Ranking minibinder variants against the KH-like domain of Der

The target is the KH-like domain of the GTPase Der from Acinetobacter baumannii.

Target sequence: LKVSPAKLTQILNDATDQHQPPTVQGRRIKMRYAHMGGQNPPTIVIHGNKVDKTPADYRRYLENVFRKVYKLEGTPVKIEFKTSE

Starting binder sequence: MELVIALVLNDDEIIDVVLKPYPKDKLTKKEKKKIAKEIKKKLKKKYKKLYGPNVDIEIDIFDLNDPLSKNMSVEIFIEFFRELGIRVIYIQ

The two are predicted to dock like this:
Amino acid sequence: LKVSPAKLTQILNDATDQHQPPTVQGRRIKMRYAHMGGQNPPTIVIHGNKVDKTPADYRRYLENVFRKVYKLEGTPVKIEFKTSE
Amino acid sequence: MELVIALVLNDDEIIDVVLKPYPKDKLTKKEKKKIAKEIKKKLKKKYKKLYGPNVDIEIDIFDLNDPLSKNMSVEIFIEFFRELGIRVIYIQ
Repeated sequence: LKVSPAKLTQILNDATDQHQPPTVQGRRIKMRYAHMGGQNPPTIVIHGNKVDKTPADYRRYLENVFRKVYKLEGTPVKIEFKTSE
Repeated sequence: MELVIALVLNDDEIIDVVLKPYPKDKLTKKEKKKIAKEIKKKLKKKYKKLYGPNVDIEIDIFDLNDPLSKNMSVEIFIEFFRELGIRVIYIQ
């Protein structure tokens, strides 16, 4: 899978613009950029602030977005969150 | 190798990315927190002088030996942020 990090980040930004991440304890989760991690399964690493607090339903939303964009039906897409300090 | 990725934010917009490698095998959690705090303090001082009080710094320390990092390198991170139109400052 040869997806540029810039393209992944564009897809992430479009997704978060269309359906914003939730607010947790009065603060919005901020997703800053994305890149590929592992390949088996395809893993997308999302970096940001408070992203470790992302609820399961929003994670599923993002998984569906990336699966649809890359036409990976029947293939699991894993999302890993990396919180900045 | 650990790579510090510091996002310099002005009004919640990324204006610069600072990349600093630490070639040691592994940093402890305590060492990572100390490094992040020191870099954040230094960058805030510099960038608030240049851009005003709405500057913030977000730090991530990325382990390039992690299996999730197989396709990433310092060079790839530099090219990545440049493709996003963000100025990259590499130290060392």

All structures and binding outcomes here are computed predictions, with no experiment behind them.

Step 1. Does binding get worse or better with the binder mutations K70R and N71F?

Result: Far better, the prediction says. In a binder loop, N71 only grazes target G37, whereas F71 lies across target M36, G37, G38 and Q39. Glycines leave the backbone exposed, which plausibly suits a flat ring. R70 adds only a faint contact with G37, although its share of the gain cannot be separated. This variant becomes the parent sequence, the best so far, on which further mutations are made.

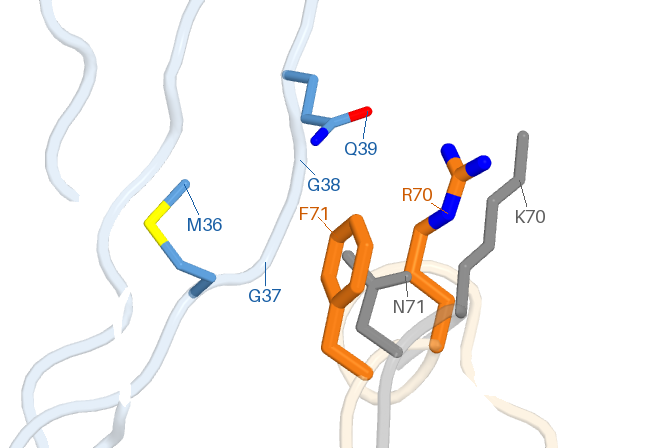
N71F and K70R beside target M36, G37, G38 and Q39, with old side chains gray, new ones orange and target residues blue. Dashes in these pictures mark polar contacts in a single prediction; only those that persist from model to model count as bonds in the text.

Step 2. If we introduce M72R and F80V, should we expect the binder to improve?

Result: No, expect a steep decline. Loop residue M72 rests on target P5 and H35, while arginine finds no stable partner. In the binder's second helix, V80 gives up target A6 and T9 and picks up H35, and the binder shifts position. Lost nonpolar packing is a likely cause, from either mutation or both.

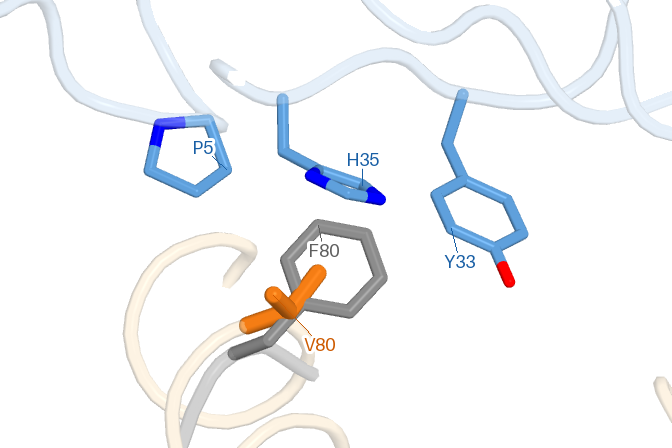
F80V near target P5, Y33 and H35, with the old binder overlaid on the new pose.

Step 3. How should L68S rank against the parent sequence?

Result: Below it in predicted binding. Loop residue L68 sits against target G37, V45 and E80. Serine skims these and their neighbors, and is probably too small and polar to cover the hydrophobic V45.

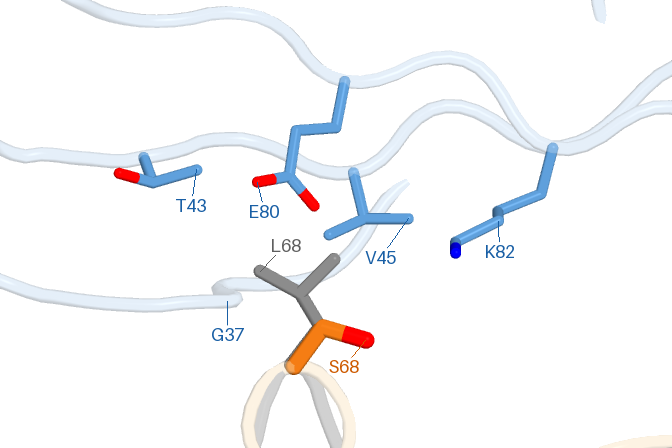
L68S with target G37, T43, V45, E80 and K82.

Step 4. So if I introduce D12Q together with L68S, does binding go down?

Result: Yes, it is predicted to drop sharply. Besides the lost leucine packing, loop residue D12 surrenders its salt bridges to target K30 and R32, though neutral glutamine still hydrogen-bonds to R32. The fall exceeds that of L68S alone, suggesting that the negative charge matters.

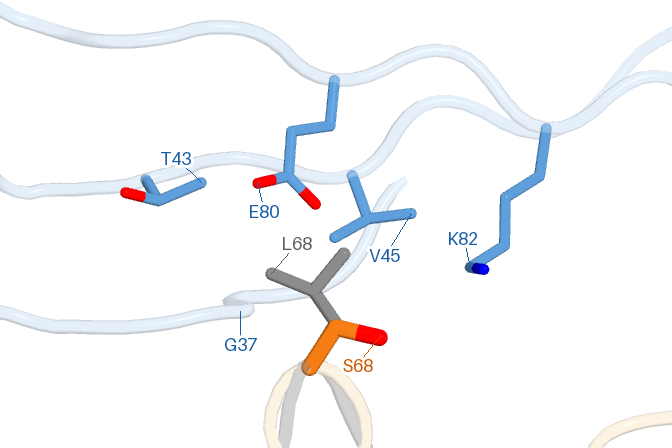
L68S, from the double mutant, with target G37, T43, V45, E80 and K82.

Step 5. Can you tell me whether binding gets worse or better with F62I?

Result: Better, most likely, according to the model. On the binder's third strand, F62 presses against target H35 and H47, while isoleucine only brushes Y33 and H47. Elsewhere, binder R70 gains a hydrogen bond to the backbone of target G37. The thinner local contacts do not explain the gain, though a smaller side chain may let the loop settle. F62I joins the parent sequence.

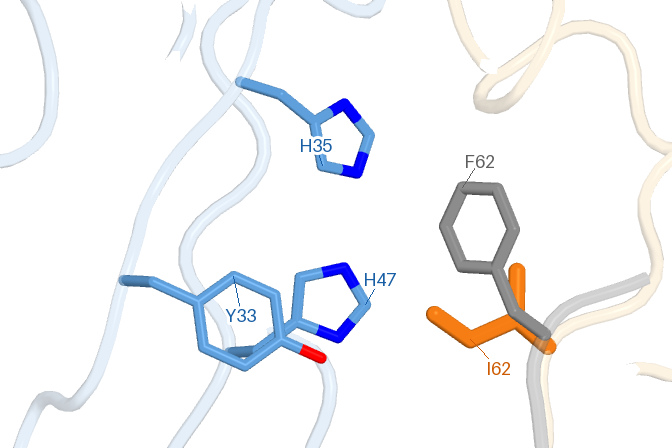
F62I with target Y33, H35 and H47.

Step 6. Should we expect F71D to improve the binder?

Result: No, expect a decline. Aspartate trades the ring's broad contact with target M36 through Q39 for light touches at either end, and binder R70 loses its hydrogen bond. This supports the idea that the patch prefers a large nonpolar face.

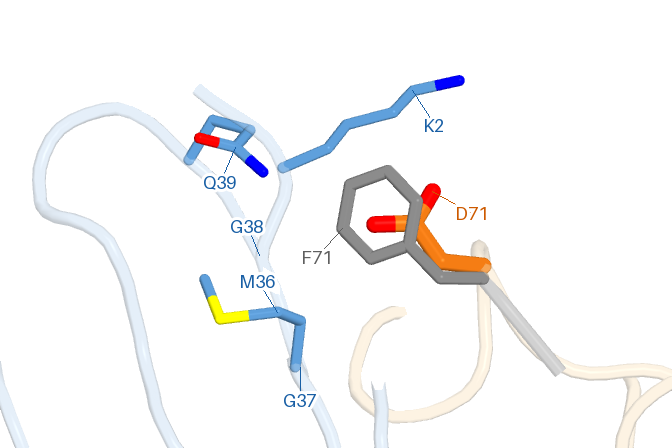
F71D with target K2, M36, G37, G38 and Q39.

Step 7. Where does a variant with K40Y and F80S rank against the parent sequence?

Result: Above it in predicted binding. In the binder's first helix, K40 hardly reaches target E85, and tyrosine makes no lasting contact. F80 lies against target P5, A6, T9 and Y33; serine keeps P5 and hydrogen-bonds to the A6 backbone, while binder I5 now meets Y33. That rearrangement may explain the gain, but neither mutation is tested alone. Both enter the parent sequence.

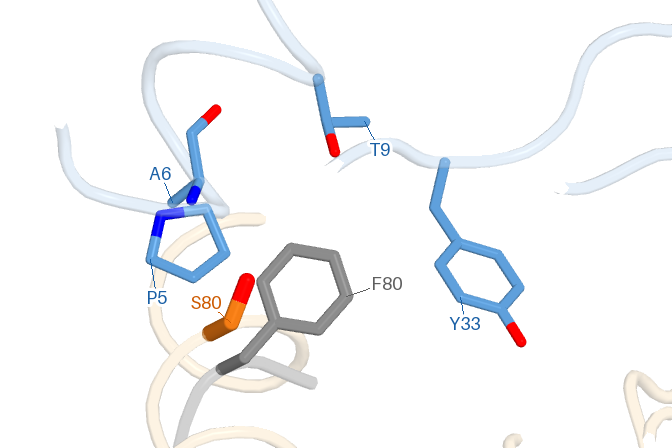
F80S with target P5, A6, T9 and Y33.

Step 8. If I introduce A36N, does binding go down?

Result: No, it is expected to hold steady. A36, in the first helix, leans on target E85, which asparagine touches only lightly. This contact with the end of the target chain seems to matter little. The parent sequence keeps alanine.

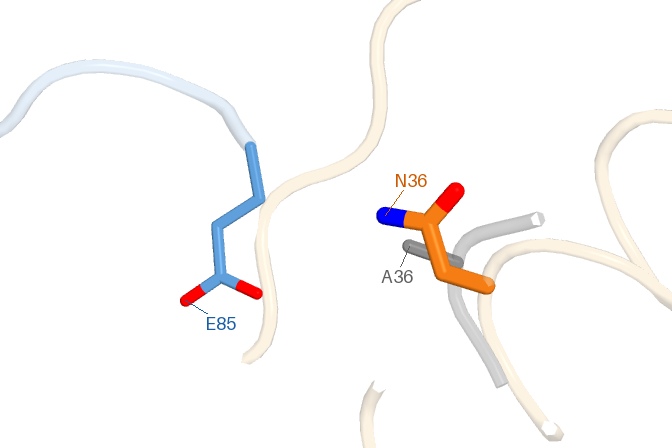
A36N beside target E85.

Step 9. Is binding worse or better with L68S and S80M together?

Result: Most likely neither, by prediction. S68 again loosens the contact with target G37, V45 and E80. M80 exchanges serine's hydrogen bond for packing across target P5, A6 and Y33. Binder F77 also reaches Y33, and binder D66 forms a salt bridge with target K82. These additions may offset the missing leucine. Neither mutation is kept.

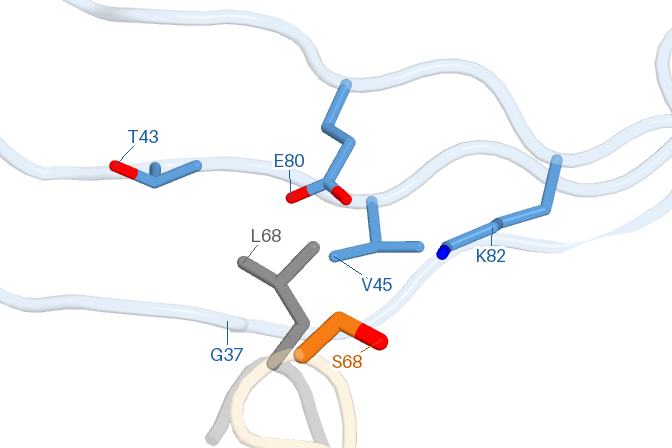
L68S, here paired with S80M, near target G37, T43, V45, E80 and K82.

Step 10. If we introduce L9A and D12Q, should we expect an improvement?

Result: No, weaker binding is expected. L9, on the first strand, lies against target R32, which alanine scarcely reaches. Q12 retains the backbone hydrogen bond to R32 but loses the salt bridges to K30 and R32. Both mutations disturb the same basic patch, so either could contribute.

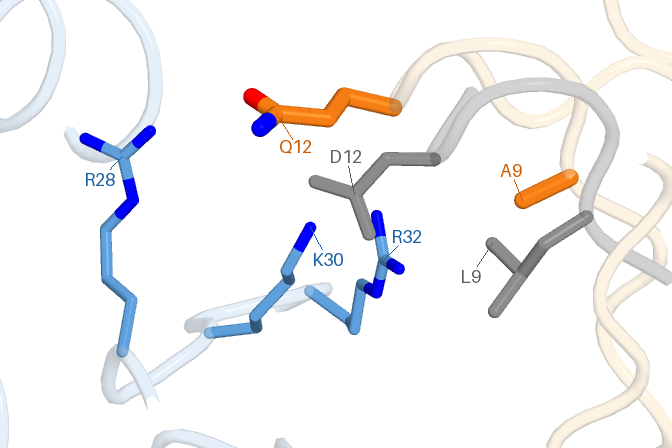
D12Q and L9A with target R28, K30 and R32.

Step 11. How should F71T with L84Y be ranked against the parent sequence?

Result: Far below it in modelled binding. T71 hydrogen-bonds to the backbone of target M36 but forfeits the ring's packing. In the second helix, Y84 keeps leucine's contacts with target A6, T9 and Q10 and adds a hydrogen bond to N13. Step 6 makes the missing ring a likely contributor, although the bulkier tyrosine may also carry a cost.

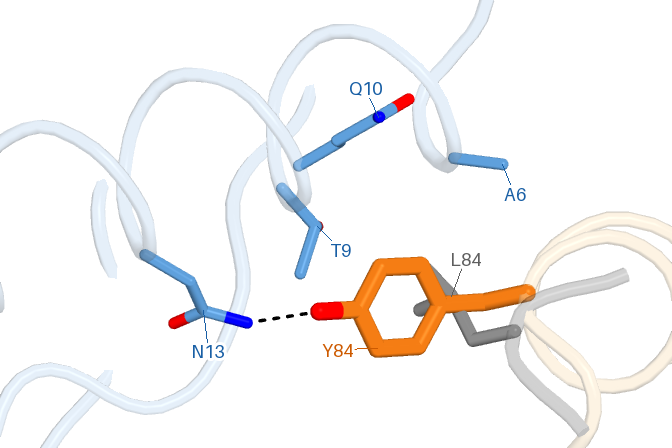
L84Y with target A6, T9, Q10 and N13.

Step 12. So if I introduce S80M alone, does binding drop?

Result: No, computed binding stays about level. Methionine covers target P5, A6 and Y33 in place of serine's P5 contact and hydrogen bond, and binder F77 replaces binder I5 against Y33. The trade appears even, so S80M alone shows no gain that would explain why L68S is tolerated in step 9. The parent sequence keeps S80.

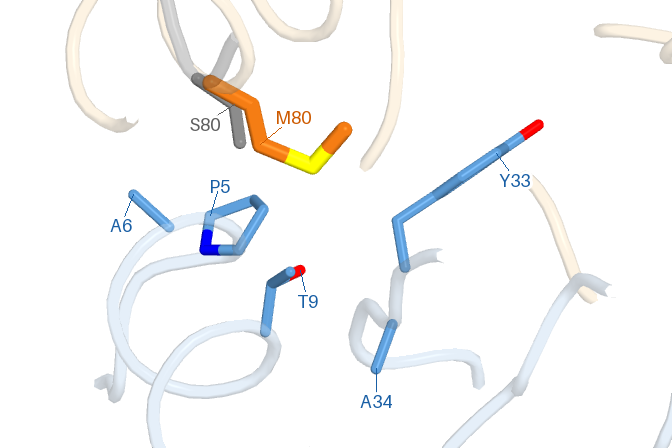
S80M with target P5, A6, T9, Y33 and A34.

Step 13. Do M72Y and S80V make binding worse or better?

Result: Much worse, the model predicts. Y72 holds target H35 but loses P5. V80 contacts target P5, Y33 and H35, without the hydrogen bond to A6. As in step 2, M72 is replaced just as valine arrives, so the loss of a flexible methionine cannot be distinguished from the cost of a beta-branched residue in a helix.

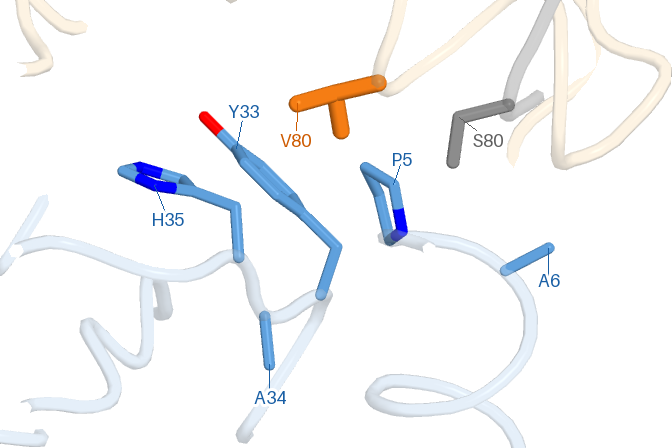
S80V with target P5, A6, Y33, A34 and H35.

Step 14. Should we expect the binder to improve with L9Y and F81D?

Result: No, expect a large decline. In the parent sequence, L9 meets target R32, and F81, in the second helix, meets target Y33. The variant cannot be placed reliably on the target, so its contacts offer no explanation. Crowding at position 9 or burying a charge at 81 are both possibilities.

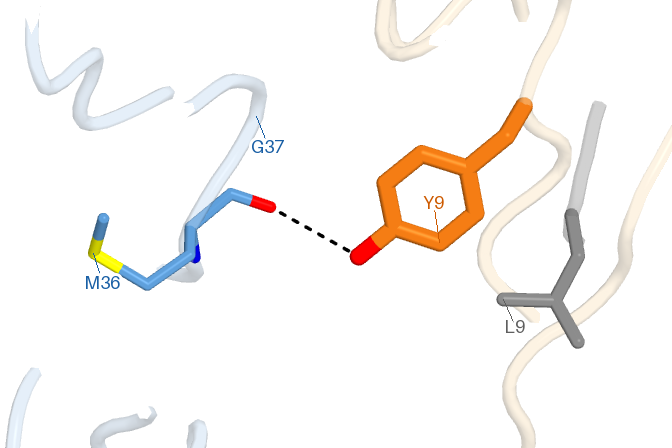
L9Y with target M36 and G37, the old binder overlaid on the new pose.

The best design overall comes from step 7. It carries K40Y, F62I, K70R, N71F and F80S, has a confidently modelled interface, and is predicted to bind far better than the start.

Final binder sequence: MELVIALVLNDDEIIDVVLKPYPKDKLTKKEKKKIAKEIYKKLKKKYKKLYGPNVDIEIDIIDLNDPLSRFMSVEIFIESFRELGIRVIYIQ

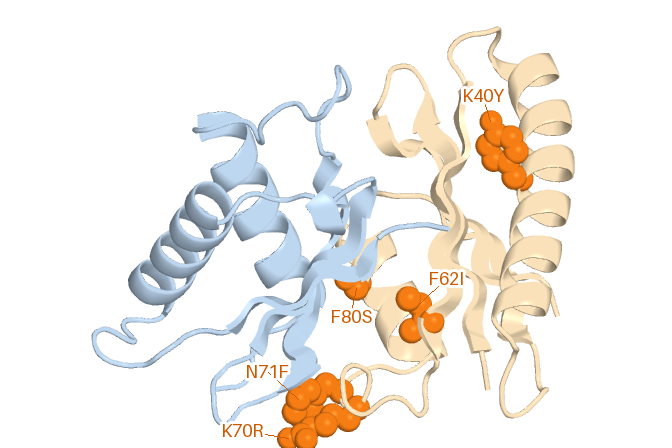
The final complex, with the target pale blue, the binder pale orange and side chains that differ from the start as orange spheres.

What does this target want from a binder?

The predictions favor an aromatic ring at binder position 71 over target M36 through Q39, and an acidic residue at 12 paired with target K30 and R32, with binder L9 alongside. They generally favor leucine at 68 against target V45, although one combination tolerates serine. Isoleucine is preferred to phenylalanine at 62, and serine and methionine serve about equally at 80, beside target P5 and A6.

The best design also retains M72 on target P5 and H35, F81 on target Y33, and L84 on the target helix, though these are changed only in pairs. The predictions argue against small polar residues at 71, removing the charge at 12, replacing M72 while placing valine at 80, and combining L9Y with F81D.